# Tuning a minibinder against a bacterial DUF4439 protein

A proline stands out at this site on the target, a bacterial DUF4439 domain-containing protein. Its rigid ring sits in a loop near the C-terminus, beside a largely hydrophobic helical face with charged edges.

Target sequence: MTGTDALQTTLAAEHAAVWIYGVLGGQTSQSSQPALYDAVTTAYVTHRSRRDQLVRWVRDADEVPVAAEVAYELPNAARTPAELKAIGLQVEQRCAAAYADLVGRTTEDERAWGVNALVESAVRQLDFDGDPTDLPGIDA

Starting binder: MVELKISKENAQLIIDLLESNEIIRKVWDKHLKELGGSVEEVIESLKEVLKEPDDIGVIKASNKVQAIIRFAYILAKELKKR

Co-folded model of the target and the binder:
């Protein structure tokens, strides 16, 4: 029960991630910002794959996967590279929090998968100007 | 290489997570090895912090390795809540 609730909460986060990265892909210029474009499109594929896996696990537990919302709010206008990076950073921070919760509520394959997703999201934040020294809790 | 400052308390918390959770340790190690490190090296570095005379020690790591260490701390804190 607790693990299935964590799967559904994580799935809701990935639905938002897929939608948001779709917007970022449309707003990111491959010619002007090739590195950002590569990061955004890689993240999009990753989040779609994560969504599909979470759907499979929810269905395997005989539950109905939570549906995506029609649209999601963005924290800015999504126009400049700095704005696009800030959006990606926020998404990855939210996903990392969801995966930390998932790891705490699962065991075995779901836990291993969740830890892998957590690490991937942590490292991806650096693609979006995340500074590891800005992360809470560890300095002094 | 970038410096990560960490207290003995927080270093111990990460060590405990990585030593007591085989699944977590193995996945972390896979990612660290892709970056040229290892969980063993991280644990060794954290244990050296425990030996320092001051409460605050320093670990040198690349930005990606430091991010991984910081998220190990975040995960350790999350698991302690449960």
């Amino acid at each position: 029960m607790t693990g299935t609730d964590a799967l559904q909460t994580t799935l809701a986060a990935e639905h938002a991630a897929v939608w948001i990265y779709g917007v970022l892909g449309g707003q990111t210029s491959q010619s002007s910002q090739p590195a950002l474009y590569d990061a955004v499109t890689t993240a999009y594929v990753t989040h779609r794959s994560r969504r599909d896996q979470l759907v499979r696990w929810v269905r395997d537990a005989d539950e109905v996967p939570v549906a995506a919302e029609v649209a999601y709010e963005l924290p800015n206008a999504a126009r400049t590279p700095a704005e696009l990076k800030a959006i990606g950073l926020q998404v990855e921070q939210r996903c990392a929090a969801a995966y930390a919760d998932l790891v705490g509520r699962t065991t075995e394959d779901e836990r291993a998968w969740g830890v892998n997703a957590l690490v991937e999201s942590a490292v991806r934040q650096l693609d979006f100007d995340g500074d590891p020294t800005d992360l809470p809790g560890i300095d002094a | 290489m970038v410096e990560l400052k960490i207290s003995k308390e927080n270093a111990q918390l990460i060590i405990d997570l990585l030593e007591s959770n085989e699944i977590i340790r193995k996945v972390w190690d896979k990612h660290l090895k892709e970056l040229g490190g290892s969980v063993e090296e991280v644990i060794e570095s954290l244990k050296e912090v425990l030996k320092e005379p001051d409460d605050i020690g320093v670990i040198k790591a690349s930005n990606k390795v430091q991010a991984i260490i910081r998220f190990a701390y975040i995960l350790a804190k999350e698991l302690k809540k449960r």

All structures here are models, and whether a mutation helps or hurts binding is computed, with no measurement to confirm it.

The binder has 82 residues, so any higher residue number belongs to the target. Binder helix 2 lays I23, V27, W28 and H31 along the target between E108 and V119. Helix 4 spans the helical face and reaches the loop around P132, which strand 1 also meets.

## Trial 1: V27I/Y73Q/L75F

V27I/Y73Q/L75F is a large predicted loss against the start. Originally, binder V27 and L75 rest on the target's helices, while Y73 hydrogen-bonds to the G137 backbone. The mutant cannot be placed reliably, so crowding and loss of that bond are only possible explanations.

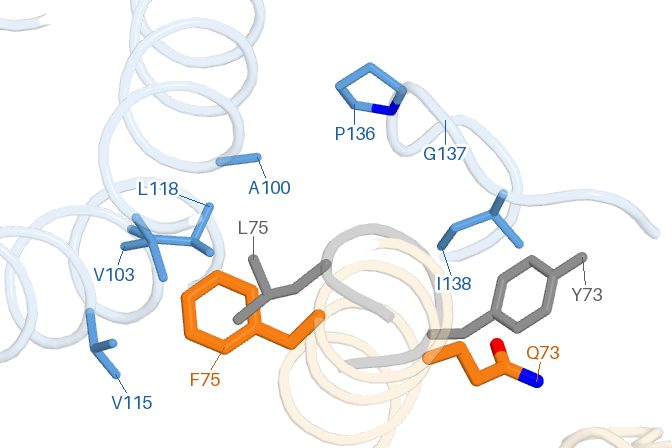
L75F and Y73Q near target V103, L118 and G137, with old side chains gray, new ones orange and target residues blue. Throughout, dashed lines are the polar contacts of just the one model drawn; a bond that most other predictions lack is treated as absent in the text.

## Trial 2: S7M/I68V/R70K

With S7M/I68V/R70K, predicted affinity falls sharply. In the start, binder S7 is peripheral, I68 covers target V119 and V123, and R70 bonds to the P132 backbone and pairs with D139. Lysine keeps the charge but has fewer hydrogen-bonding options, though no dependable complex emerges to show whether that matters.

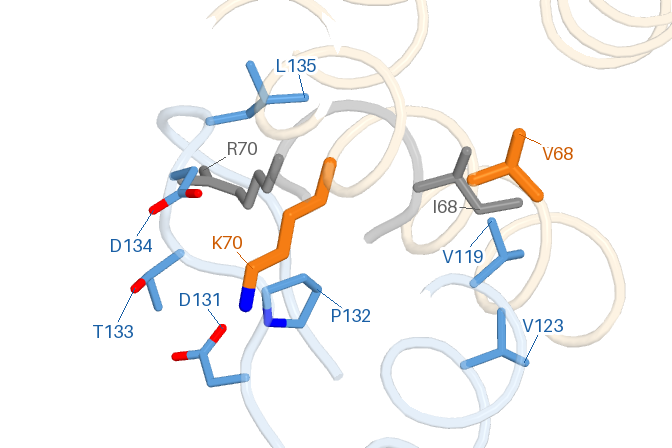
R70K and I68V with target V119, V123 and P132.

## Trial 3: H31Q/R70M

H31Q/R70M is a poorer predicted binder. Binder Q31 preserves histidine's hydrogen bond to target N116. M70 still touches P132 and L135 but gives up the backbone hydrogen bond and the D139 salt bridge, making it the likelier cause.

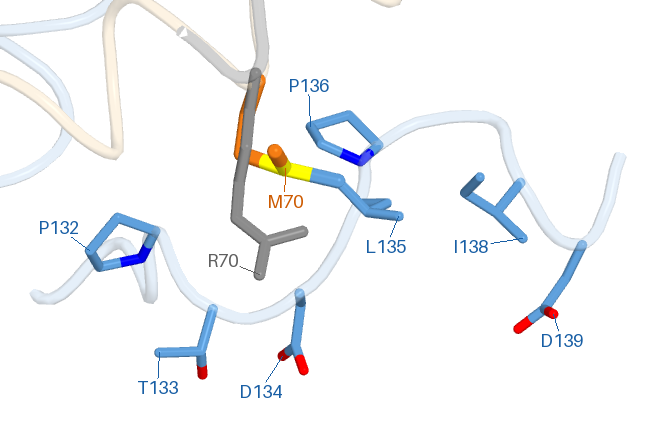
R70M beside target P132, L135 and D139.

## Trial 4: F71K/R82I

F71K/R82I is expected to reduce affinity greatly. Binder F71, on helix 4, lies among target A96, L118, A122, Q125 and L135, whereas terminal R82 only grazes G104. Burying lysine in that mostly nonpolar patch is plausibly costly, but the mutant's binding geometry is uncertain.

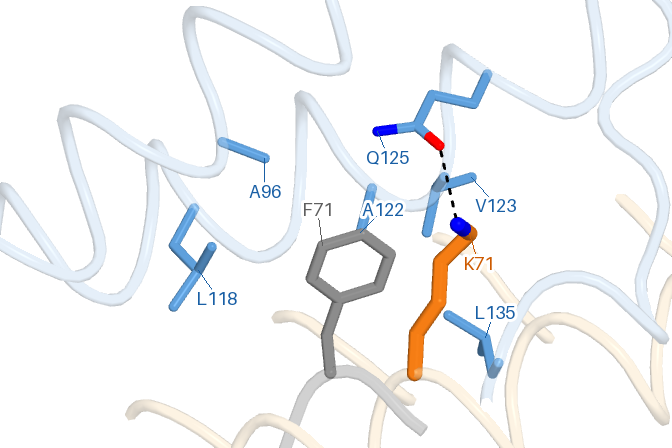
F71K among target A96, L118, A122 and L135.

## Trial 5: V27N/Q66L/L75W

Predicted affinity drops steeply for V27N/Q66L/L75W. The mutations put a polar group where binder V27 meets target V115, alter a contact with P132, and add a bulky ring where L75 meets A100, V103 and L118. With no trustworthy model of the complex, any could contribute.

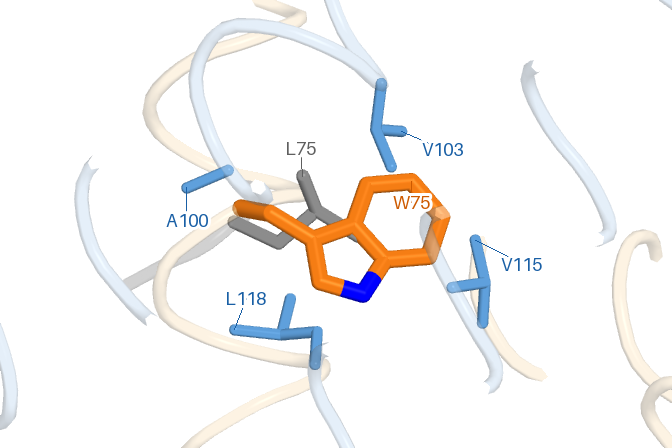
L75W with target A100, V103, V115 and L118.

## Trial 6: F71A

F71A brings a large predicted gain and becomes the running best. Of phenylalanine's target neighbors, alanine keeps only L118. Elsewhere, binder N63 reaches L126, A67 reaches V123, and L4 moves from I138 to T133, while R70 loses its bond to the P132 backbone. The ring probably kept helix 4 from settling, despite its many contacts.

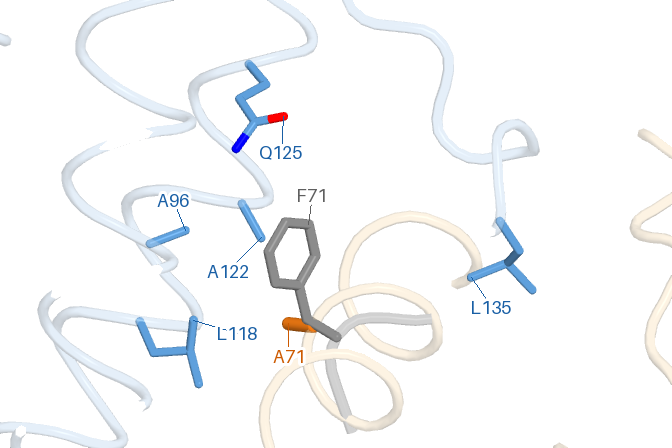
F71A among target A96, L118, A122, Q125 and L135.

## Trial 7: L75Y

Adding L75Y makes a much poorer predicted binder. Binder residue 75 keeps target V103 but trades A100 and L118 for R111 and V115, and I23 loses E108 and R111. Tyrosine seems too large for leucine's niche and may push helix 2 aside.

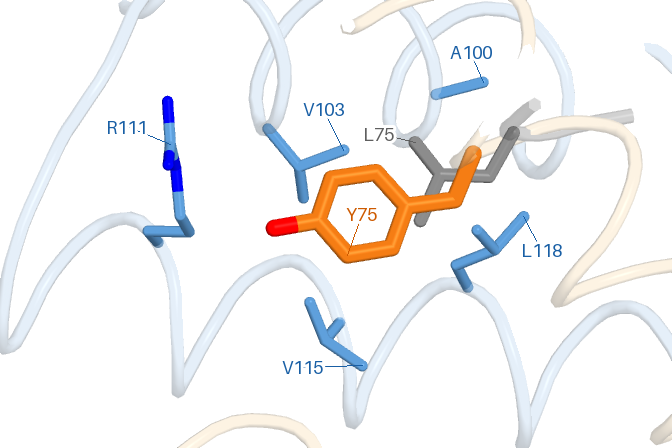
L75Y with target A100, V103, R111, V115 and L118.

## Trial 8: K30E

K30E leaves predicted affinity about level and is not kept. Binder K30, on helix 2, hydrogen-bonds to target N116, while glutamate finds no lasting partner. That bond appears dispensable, perhaps because water competes well for it.

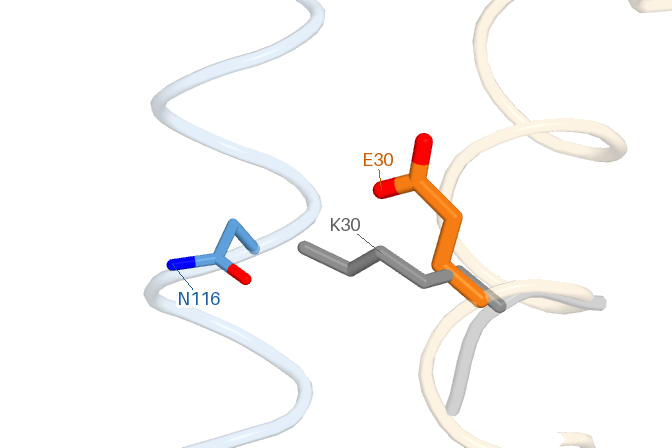
K30E beside target N116.

## Trial 9: V27F/R70I

V27F/R70I produces a large predicted loss. Binder F27 holds target A112 and V115 but loses N116, and nearby I23 comes away from E108, R111 and A112. I70 cannot make arginine's hydrogen bond to the D134 backbone. Both ends of the interface change, so neither mutation can be singled out.

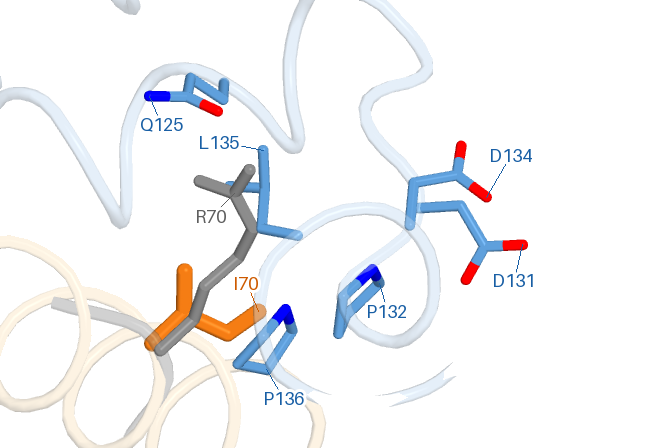
R70I beside target P132, D134 and L135.

## Trial 10: I24V/R82E

Predicted affinity is essentially unchanged by I24V/R82E, and the running best stands. Binder residue 24 only brushes target V103 and V115 either way. E82 forfeits arginine's salt bridge to D101 but also removes a positive charge near R105, so the effects may cancel.

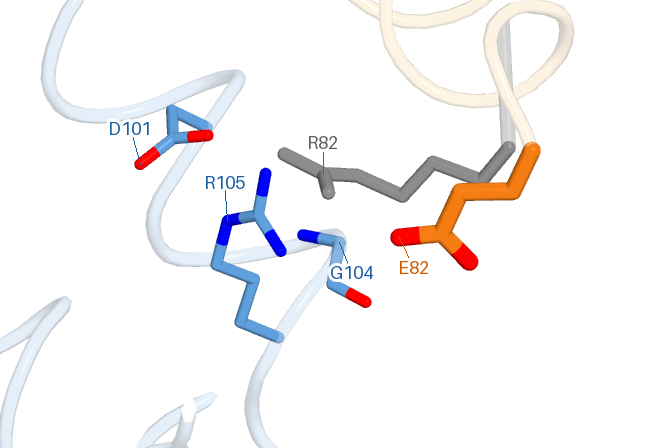
R82E near target D101, G104 and R105.

## Trial 11: L4Y/N63P

L4Y/N63P is expected to enhance affinity, and both mutations join F71A. On binder strand 1, Y4 contacts target P132 and T133, where leucine met T133 and L135. P63 eases away from L126, and Q66 gains a hydrogen bond to the P132 backbone. Tyrosine may suit the target's proline ring, or P63 may stiffen the early part of helix 4.

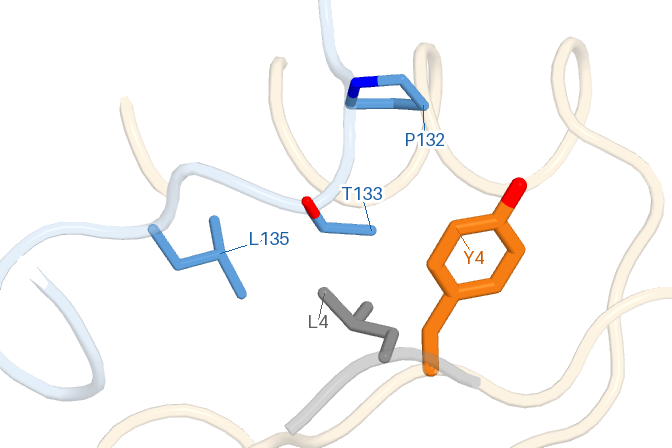
L4Y with target P132, T133 and L135.

## Trial 12: I6V

I6V makes no appreciable difference to predicted affinity and is left behind. This binder strand residue swaps a glancing touch on target I138 for contact with L135. Either branched hydrophobic side chain seems adequate.

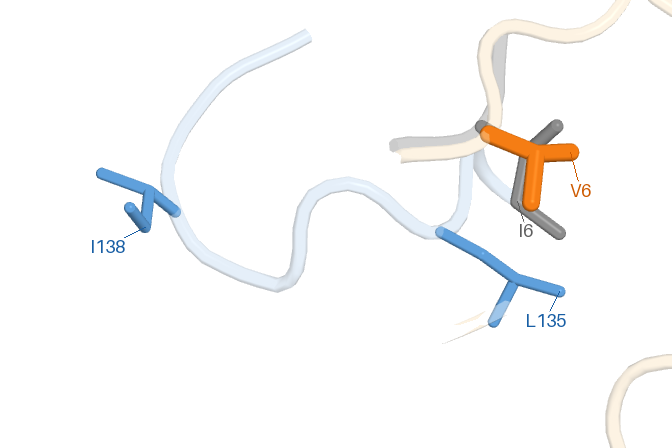
I6V near target L135 and I138.

## Trial 13: A67V/L75F/E78L

A67V/L75F/E78L sends predicted affinity far down. Binder V67 adds target A122, V123 and P132 to alanine's L126 contact, F75 exchanges A100 for V115, and L78 leaves D101. Helix 2 sheds contacts and Q66 loses its hydrogen bond, suggesting that extra bulk under helix 4 wedges the binder out of position.

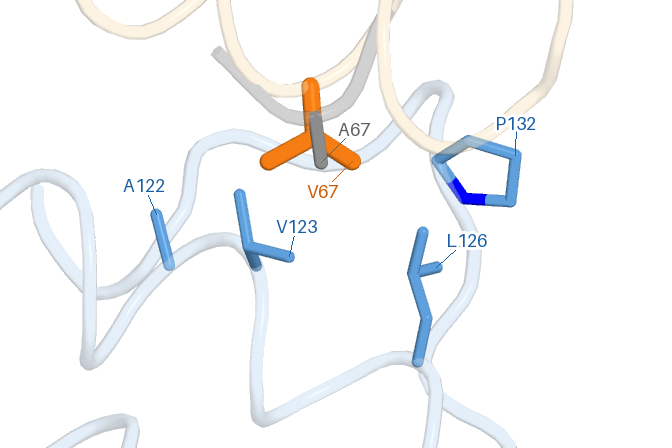
A67V among target A122, V123, L126 and P132.

## Trial 14: A71E/E78N

A71E/E78N is a predicted loss. Binder E71 touches target A122 as well as L118, placing a carboxylate against nonpolar side chains. N78 removes a negative charge near D101, while R82 slips off G104 and R105. The cost of burying glutamate may outweigh any relief from repulsion.

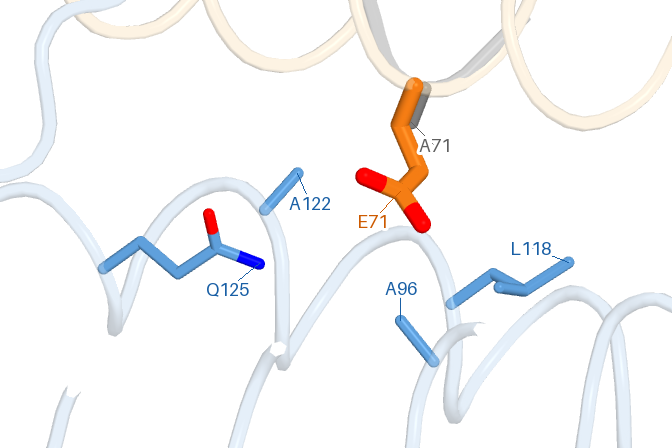
A71E with target A96, L118, A122 and Q125.

## Trial 15: H31P/R70Q

Predicted affinity falls with H31P/R70Q. Binder P31 loses the hydrogen bond to target N116 and may distort helix 2. Q70 bonds to T133 but gives up arginine's hold on P132, L135 and the D134 backbone. New backbone hydrogen bonds from binder K5 to the loop apparently do not compensate.

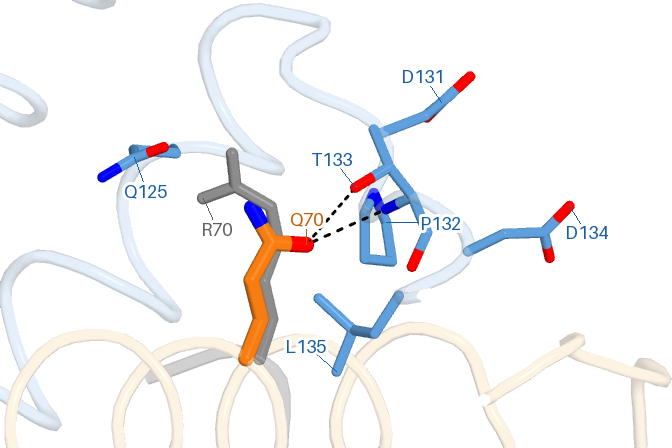
R70Q beside target P132, T133, D134 and L135.

## Trial 16: Y4L/N21D/Q66A

Predicted affinity rises with Y4L/N21D/Q66A, which becomes the running best. In a binder loop, D21 forms a salt bridge with target R111, which asparagine hardly reached. L4 returns to T133 and L135, and A66 stays against P132 without glutamine's hydrogen bond. The charge pair is an appealing explanation, but no variant isolates it.

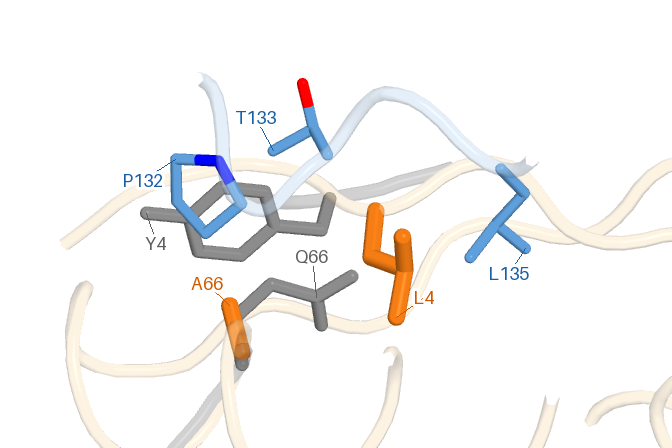
Y4L and Q66A with target P132, T133 and L135.

## Trial 17: L4K/E78F/L79Q

L4K/E78F/L79Q is expected to reduce affinity. Binder K4 trades contact with target T133 for a bond to the P132 backbone, F78 adds A97 and removes the repulsion with D101, and residue 79 remains marginal. These contacts do not readily explain the loss.

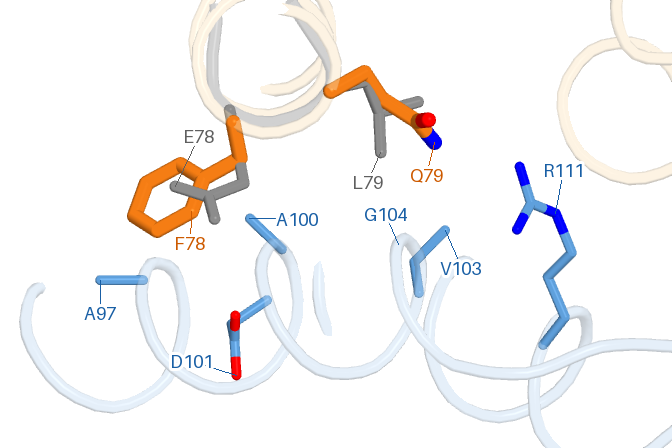
E78F and L79Q near target A97, A100, D101 and G104.

## What this target wants from a binder

The best design overall comes from trial 16. It carries N21D/N63P/Q66A/F71A and is a far better predicted binder than the start, with a confidently modelled interface.

Final binder: MVELKISKENAQLIIDLLESDEIIRKVWDKHLKELGGSVEEVIESLKEVLKEPDDIGVIKASPKVAAIIRAAYILAKELKKR

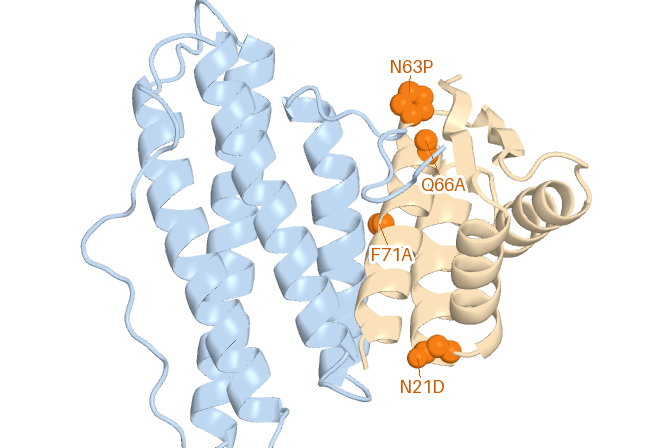
The whole final complex, with the target pale blue, the binder pale orange and side chains that differ from the start as orange spheres.

On the target's helices, the predictions favor a hydrophobic surface made of binder I23, V27, W28, I68 and L75, with alanine at 67 and 71. The clearest evidence comes from single mutations: alanine far outperforms phenylalanine at 71, as leucine does tyrosine at 75.

Along the target's loop, they favor binder R70 and Y73, which combine packing with hydrogen bonds to the backbone, supported by nonpolar residues at 4, 6 and 66. Every replacement of R70 accompanies a predicted loss, though always alongside other mutations. At the rim, binder H31 bonds to target N116 and D21 pairs with R111. D21, P63 and A66 are supported only in combination, while positions 30 and 82 appear to tolerate charge reversal.

The predictions argue against aromatic rings at binder 71 and 75 and, less directly, against charge at 71 or added bulk at 27 and 67. On this face, a side chain that lets the helices settle seems worth more than one that touches more of the target.